Scientist: The target is the serine/threonine-protein kinase RsbW from Umezawaea, possibly a single domain of it: MGTPEQGPATTTDLDIRVPAGPAHLSSIRIATSGMAQSAAFDSDTVAELVLAVDEACSLLIRRASEGARLTCHFAVAHHVLLFRAQVSSPSTWVPKTTSFCWRVISSLADSASTMVDADGMLHIELRRREATLL

The starting binder is a nanobody of 119 residues: QVQLQESGGGLVQAGGSLRLSCAASGITIDDLLLAWYRQTPGKQRERIAIISISGLTAYVDSVKGRFTISRDDAKNTMYLQMNSLIPEDTAVYYCNLIDWFSPDAEAFWGRGTQVTVSS

Co-folded model of the target and the binder:
Amino acid sequence: MGTPEQGPATTTDLDIRVPAGPAHLSSIRIATSGMAQSAAFDSDTVAELVLAVDEACSLLIRRASEGARLTCHFAVAHHVLLFRAQVSSPSTWVPKTTSFCWRVISSLADSASTMVDADGMLHIELRRREATLL
Amino acid sequence: QVQLQESGGGLVQAGGSLRLSCAASGITIDDLLLAWYRQTPGKQRERIAIISISGLTAYVDSVKGRFTISRDDAKNTMYLQMNSLIPEDTAVYYCNLIDWFSPDAEAFWGRGTQVTVSS
């Protein structure tokens, strides 16, 4: 089964699905670094993206239902990275996008969004386009 | 309750170095995202360095290569090593702890320490 085309015309996609726990964060960090490098971001931007993804995934894991799996999706092209992740959550809680903590994550990844869908999945999306230093 | 105490600020000549410390009490830092901010009069606080619980770091361009953030979780303290200082680095420096699970996902701040770089 092929990955659906999402984002720019010359994109590369990667999906990762792991148990929602801290033991797999290192694998997600490695994947983020590789995908960001393939998008030709410089090393400082790669470091910012790895930090942002790591923090987003840590937040999702702490909100996850017992036994939930963390699903991550990367879509990359030249100087573009889109990251989406989701986990089943026992409540309708979402991070407050007006909070200080959210603004920190947003600044590291350029922009971010979050929601809980009708199936009770908590989502976080991070996007980075063109090198912009904060 | 939670207290953050910055130290190590002061007056220094351009080209010099300072090491700032932020000692925390009432909270352990080992599960927290940590940052240094600075503020000049009339401007908003600017995050200049950030370090994750796993030790990942990021810096703004103006300090990259000159400043190093670090954490010593055993001493419940974070540091900012500041080398090759320039007058534009003159500011009040604040340590910052980020706790997603506190009410309203808020940050804890130190009182600030003045750094003044003379030419």
């Amino acid at each position: 089964m092929g990955t659906p085309e999402q984002g720019p015309a010359t994109t590369t996609d990667l999906d990762i699905r792991v148990p929602a726990g801290p033991a797999h964060l290192s694998s997600i960090r490695i994947a983020t670094s590789g995908m960001a490098q393939s998008a030709a971001f410089d090393s400082d931007t790669v470091a910012e993206l790895v930090l942002a993804v790591d923090e987003a995934c840590s937040l999702l894991i702490r909100r996850a239902s017992e036994g939930a799996r963390l699903t991550c999706h990367f879509a990359v092209a030249h100087h573009v990275l889109l990251f989406r992740a989701q986990v089943s959550s026992p409540s309708t809680w979402v991070p407050k996008t007006t909070s200080f903590c959210w603004r920190v994550i947003s600044s590291l990844a350029d922009s971010a969004s979050t929601m809980v869908d009708a199936d009770g999945m908590l989502h976080i999306e991070l996007r980075r386009r063109e090198a912009t230093l904060l | 309750q939670v207290q953050l105490q910055e130290s190590g600020g002061g007056l220094v000549q351009a080209g010099g170095s300072l090491r700032l410390s932020c000692a925390a009490s009432g909270i352990t830092i080992d599960d927290l995202l940590l940052a240094w901010y600075r503020q000049t009069p009339g401007k908003q606080r600017e995050r200049i360095a950030i370090i994750s619980i796993s030790g990942l770091t990021a810096y703004v361009d103006s300090v990259k290569g000159r400043f190093t953030i670090s954490r010593d979780d055993a001493k419940n303290t974070m540091y900012l090593q500041m080398n090759s200082l320039i007058p534009e680095d003159t500011a009040v420096y604040y340590c910052n702890l980020i706790d997603w699970f506190s009410p309203d996902a808020e940050a804890f701040w130190g009182r600030g320490t003045q750094v003044t770089v003379s030419s």

With residues numbered sequentially along each chain, not by an antibody scheme, how does it sit?

Colleague: It lies across a mostly helical surface. Every structure and outcome here is computed, judged at the predicted interface rather than measured.

In the binder's CDR3, W100 lies against the target's L59, P95, C101, W102 and I105 and hydrogen-bonds to its E55. Binder F101 rests on target L59, R62 and R63, and binder D104 forms a salt bridge with target K96. The binder's Y37, N96, I98, A107 and W109 surround target F100. In CDR2, L56 meets the target's R29, V50, L51 and D54. From the framework, R47 hydrogen-bonds to target S107, and K64 pairs with target D44, which also has the binder's like-charged D61 nearby.

Scientist: Each step makes one replacement in the binder and is compared with the parent sequence, the best design so far. Is I98->L, in CDR3, bad news for binding?

Colleague: No, it's predicted to be very good news, and this becomes the parent sequence. Both side chains touch the target's F100, C101 and V104, so the contacts alone don't explain the large gain. Leucine branches one carbon farther from the backbone, which may fit this hydrophobic patch more comfortably.

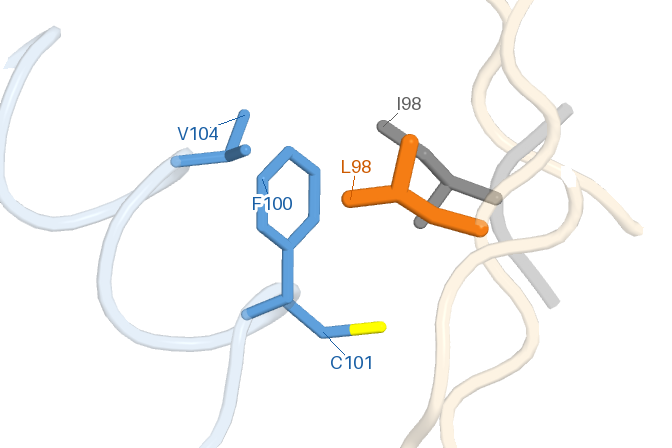
I98->L beside target F100, C101 and V104, with the old side chain gray, the new one orange and the target's residues blue. Only one of the repeated predictions is pictured each time, with dashes for its possible hydrogen bonds; the text goes by what most predictions agree on, which may be fewer bonds.

Scientist: Say what S52->D, in CDR2, does to the interaction.

Colleague: It's predicted to loosen it greatly. The serine sits against target L51, whereas the variant has no reliable placement on the target. Aspartate would put a negative charge beside that leucine and near the target's acidic D54 and E55, a plausible source of trouble.

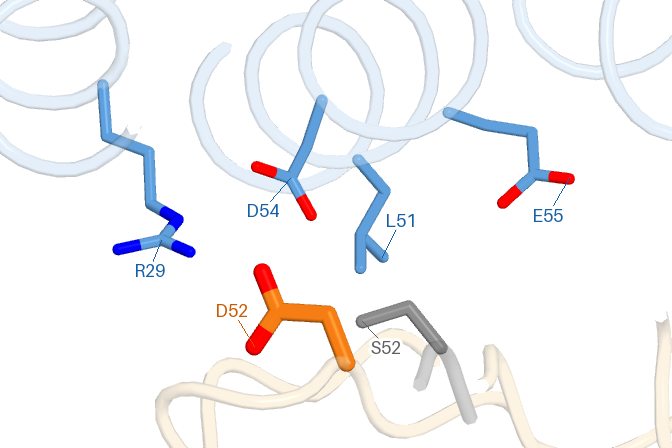
S52->D with target R29, L51, D54 and E55.

Scientist: Consider W100->S, in CDR3. Does it raise, lower or preserve binding?

Colleague: It lowers predicted binding sharply. The tryptophan spans the target's L59, P95, C101, W102 and I105 and hydrogen-bonds to E55. With serine, the binder's position becomes uncertain. So small a side chain probably leaves that hydrophobic pocket empty.

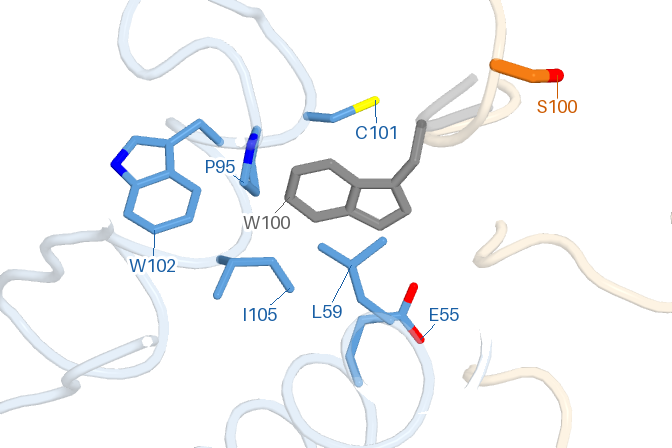
W100->S laid onto the parent's pose, with target E55, L59, P95, C101, W102 and I105.

Scientist: Does F101->E, next along the loop, weaken the interaction?

Colleague: Yes, severely, according to the prediction. In the parent, the ring lies against target L59, R62, R63 and W93; the variant yields no trustworthy complex. Glutamate might seem a natural partner for two arginines, but they also offer flat faces and long carbon stems, which apparently suit a ring better.

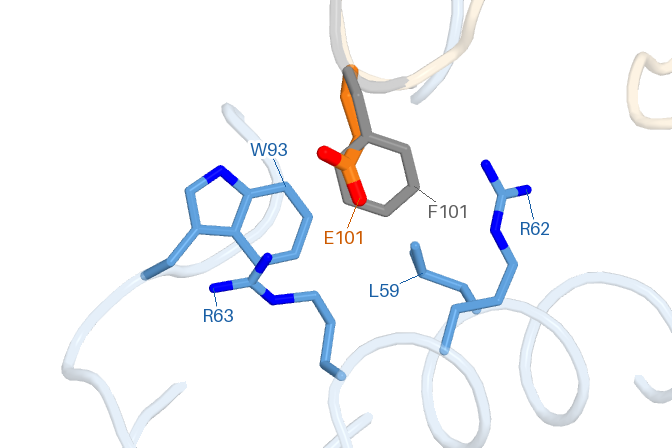
F101->E laid onto the parent's pose, with target L59, R62, R63 and W93.

Scientist: Up, down or flat: how does D99->S, also in CDR3, affect binding?

Colleague: Far down, as modelled. The aspartate only grazes target C101, yet without it the binder has no convincing placement. That slight contact can't account for the loss. Perhaps the aspartate helps hold the loop in shape.

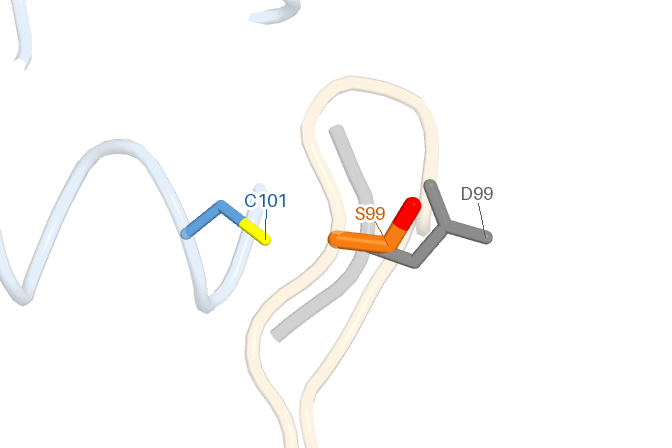
D99->S laid onto the parent's pose, with target C101.

Scientist: Is A107->Y, near the end of CDR3, bad news?

Colleague: Yes, the prediction is very bad. The alanine touches target F100, while the tyrosine makes no consistent contact. The binder also loses D104's salt bridge to target K96 and A105's contact with target C101. It gains a bridge from D31 to target R62, and contacts from R47 to target V104 and I50 to target L51, but these don't compensate. The ring seems too large for its place, shifting the binder.

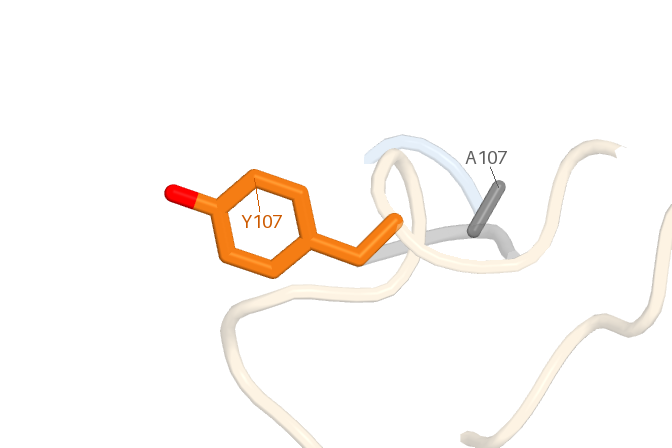
A107->Y with the old binder laid onto the new pose, where no target residue is close enough to be drawn.

Scientist: What does A105->V, in the same loop, do to the interaction?

Colleague: It's expected to loosen it drastically. The alanine nestles against target C101, and with valine no dependable arrangement emerges. There may be no room for two more methyl groups so near the backbone.

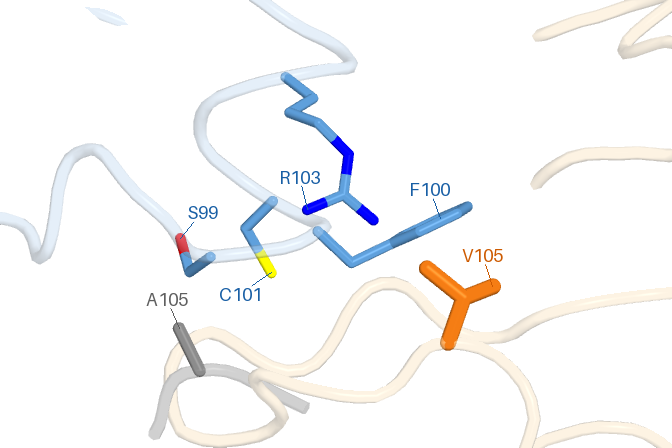
A105->V laid onto the parent's pose, with target S99, F100, C101 and R103.

Scientist: Then consider A105->N. Does it raise, lower or preserve binding?

Colleague: It lowers predicted binding, though less drastically. Asparagine touches target S99 instead of C101. Meanwhile, binder I50 trades target L108 for L51, and binder D31 gains a salt bridge to target R62. With both a polar and a nonpolar replacement faring worse, alanine's small size is probably what counts.

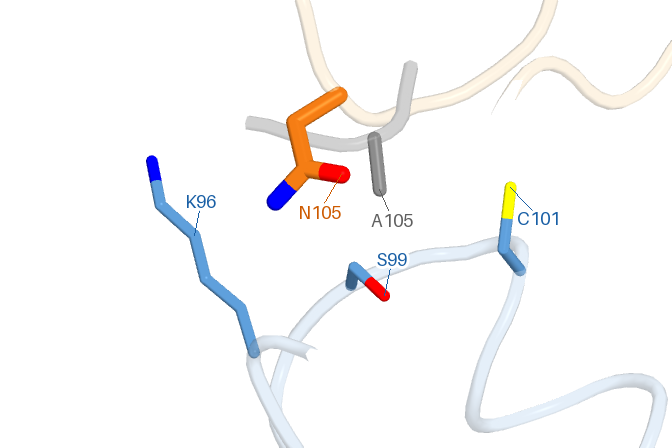
A105->N with target K96, S99 and C101.

Scientist: Back at the binder's tryptophan, does W100->M weaken the interaction?

Colleague: No, the predicted interaction is essentially unaffected, though the parent sequence stays. Methionine keeps the contacts with target L59, C101, W102 and I105, giving up P95 and the hydrogen bond to E55. Set beside the serine result, this suggests that hydrophobic filling matters more than that bond.

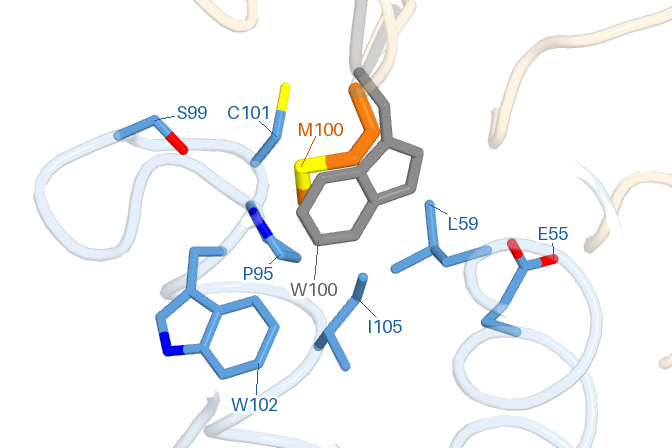
W100->M with target E55, L59, P95, S99, C101, W102 and I105.

Scientist: Up, down or flat for I53->N, in CDR2?

Colleague: Up, in the prediction, and it joins L98 in the parent sequence. The isoleucine brushes target E55, the asparagine brushes target D54, and binder I50 loses its contact with target L108. These changes don't clearly explain the gain, although a neutral polar group may suit this acidic edge better than a greasy one.

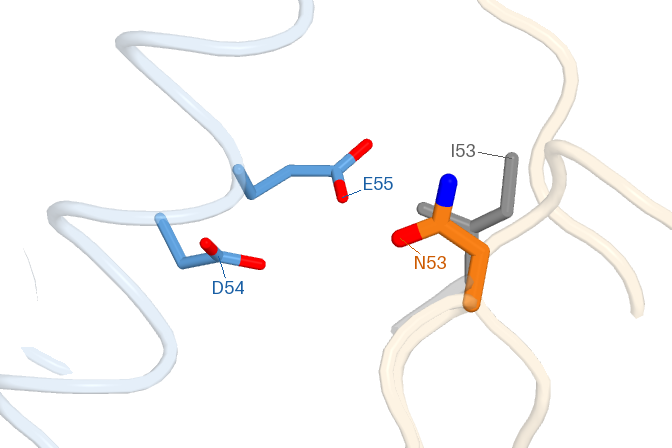
I53->N with target D54 and E55.

Scientist: Is D104->Y, in CDR3, bad news for binding?

Colleague: Yes, binding is predicted to weaken. The aspartate pairs with target K96, while tyrosine merely skims target S99. The likely cost is a salt bridge surrendered for almost no new packing.

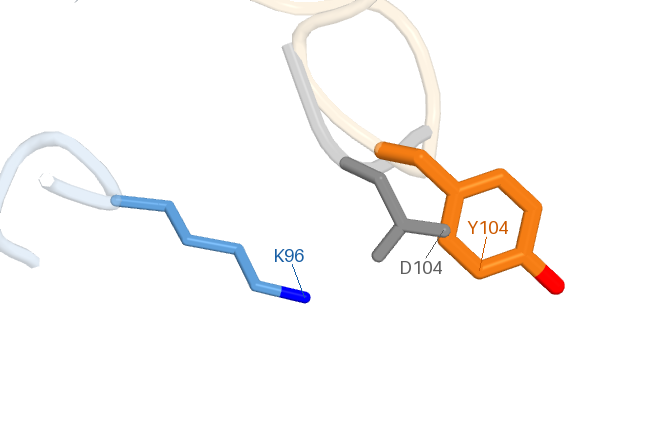
D104->Y with target K96.

Scientist: Say what F101->L does to the interaction.

Colleague: It loosens the modelled interaction greatly. Phenylalanine covers target L59, R62 and R63, but with leucine the complex can't be placed with any assurance. As glutamate also fares badly, neither opposite charge nor hydrophobicity alone seems enough. The site appears to need a broad, flat ring.

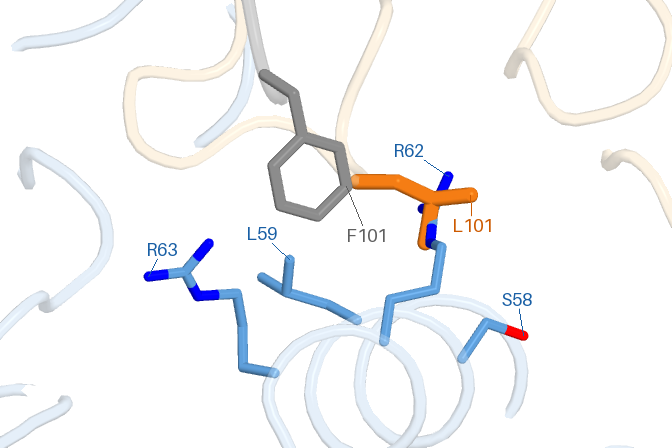
F101->L laid onto the parent's pose, with target S58, L59, R62 and R63.

Scientist: Consider L98->Y. Is binding raised, lowered or preserved?

Colleague: Lowered a great deal, by the prediction. Tyrosine touches the same target residues as leucine, F100, C101 and V104, so the contacts again leave the result unexplained. Of the three side chains at this position, leucine presumably has the best shape, with tyrosine too bulky or polar.

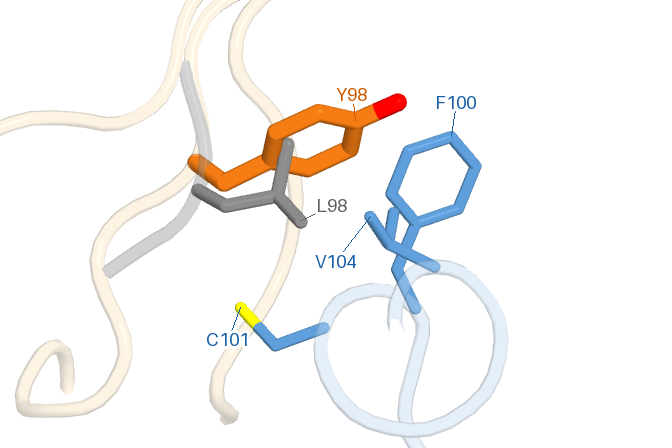
L98->Y with target F100, C101 and V104.

Scientist: Does L56->F, in CDR2, weaken the interaction?

Colleague: Yes, the computed interaction is much weaker. The ring keeps leucine's contacts with target R29, V50 and L51 but loses D54. Binder S52 gains a hydrogen bond to target D54, and binder I50 reaches target L51, without rescuing it. The rigid ring may sit less well in the space that leucine fills.

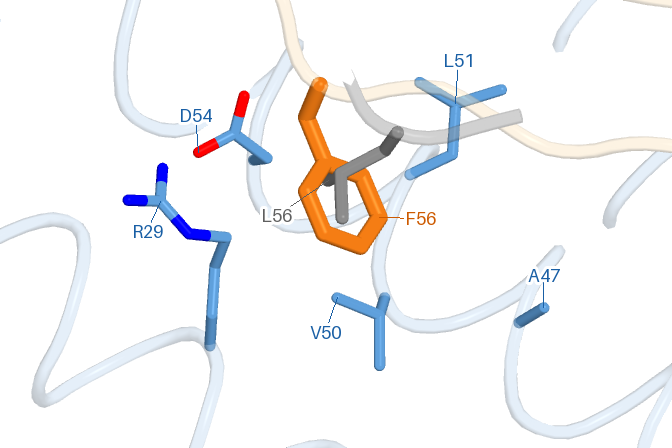
L56->F with target R29, A47, V50, L51 and D54.

Scientist: Up, down or flat for E106->G, in CDR3?

Colleague: Steeply down, as predicted. The glutamate hardly meets target C101, yet the glycine variant has no credible bound position. The contacts offer little explanation; glycine may make the loop too flexible to present its neighbours properly.

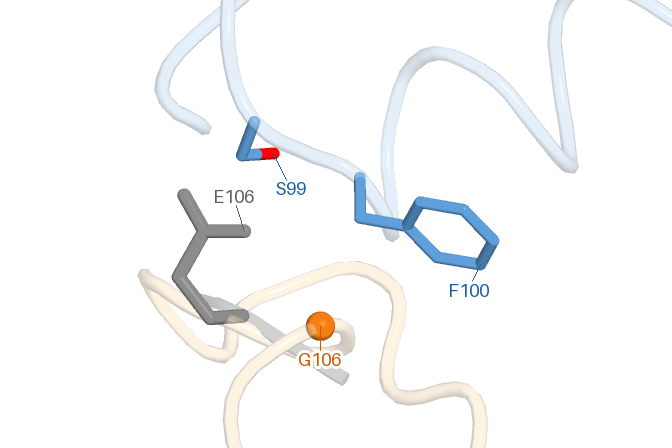
E106->G laid onto the parent's pose, with target S99 and F100.

Scientist: Is N96->R, at the base of CDR3, bad news?

Colleague: Yes, it's predicted to be very bad news. In the parent, asparagine only lightly touches target F100. Arginine presses against it, and binder L33 gains target V104, but binder W109 loses target F100 and binder L98 loses target C101. The long, charged side chain probably crowds out better hydrophobic packing.

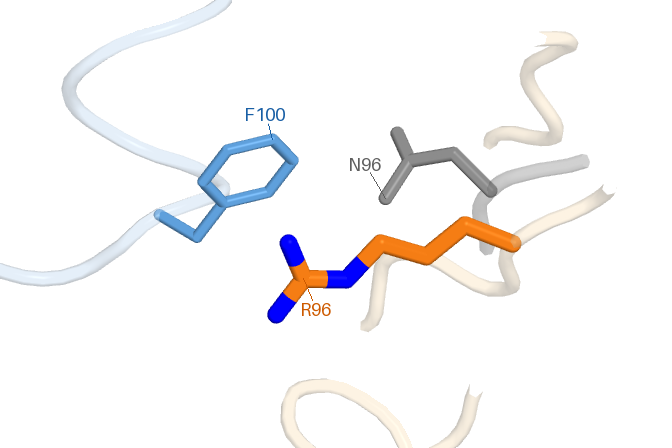
N96->R with target F100.

Scientist: What does A58->V, in CDR2, do to the interaction?

Colleague: It tightens the predicted interaction, and it is carried forward. Alanine scarcely reaches target E48 and L51, whereas valine rests against both and adds A47. Its extra methyl groups seem to fill spare room along that helix.

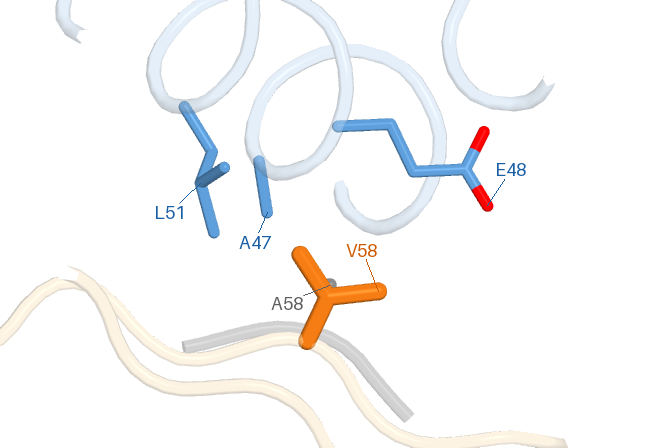
A58->V with target A47, E48 and L51.

Scientist: Which design is best overall?

Colleague: The one carrying I98->L, I53->N and A58->V, with a confidently modelled interface and far better predicted binding than the start: QVQLQESGGGLVQAGGSLRLSCAASGITIDDLLLAWYRQTPGKQRERIAIISNSGLTVYVDSVKGRFTISRDDAKNTMYLQMNSLIPEDTAVYYCNLLDWFSPDAEAFWGRGTQVTVSS

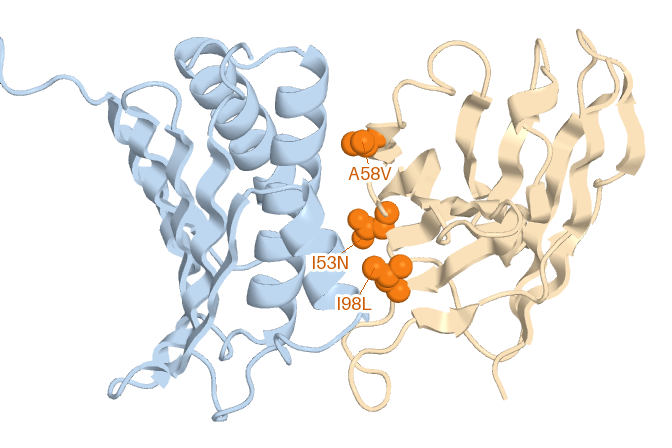
The whole final complex, with the target pale blue, the binder pale orange and the side chains that differ from the start as orange spheres.

Scientist: So what does this target want from a binder?

Colleague: The predictions favor closely fitted hydrophobic side chains in CDR3: leucine at binder position 98 against target F100, C101 and V104; tryptophan or methionine at 100 in the pocket by target L59, W102 and I105; and phenylalanine at 101 over target L59, R62 and R63. They favor small alanines at binder 105 and 107, the first of which also forms a backbone hydrogen bond with target C101 in the final model, and aspartate at 104 opposite target K96.

In CDR2, they favor leucine at 56 and valine at 58 around target L51, with neutral polar residues toward target D54: asparagine at 53, and the original S54, which hydrogen-bonds to it in the final model.

They argue against negative charge at binder 52 or 101, arginine at 96, larger rings in place of the leucines at 56 and 98, and added bulk at 105 or 107. They also favor keeping the binder's D99 and E106, since a residue can matter while making almost no contact with the target.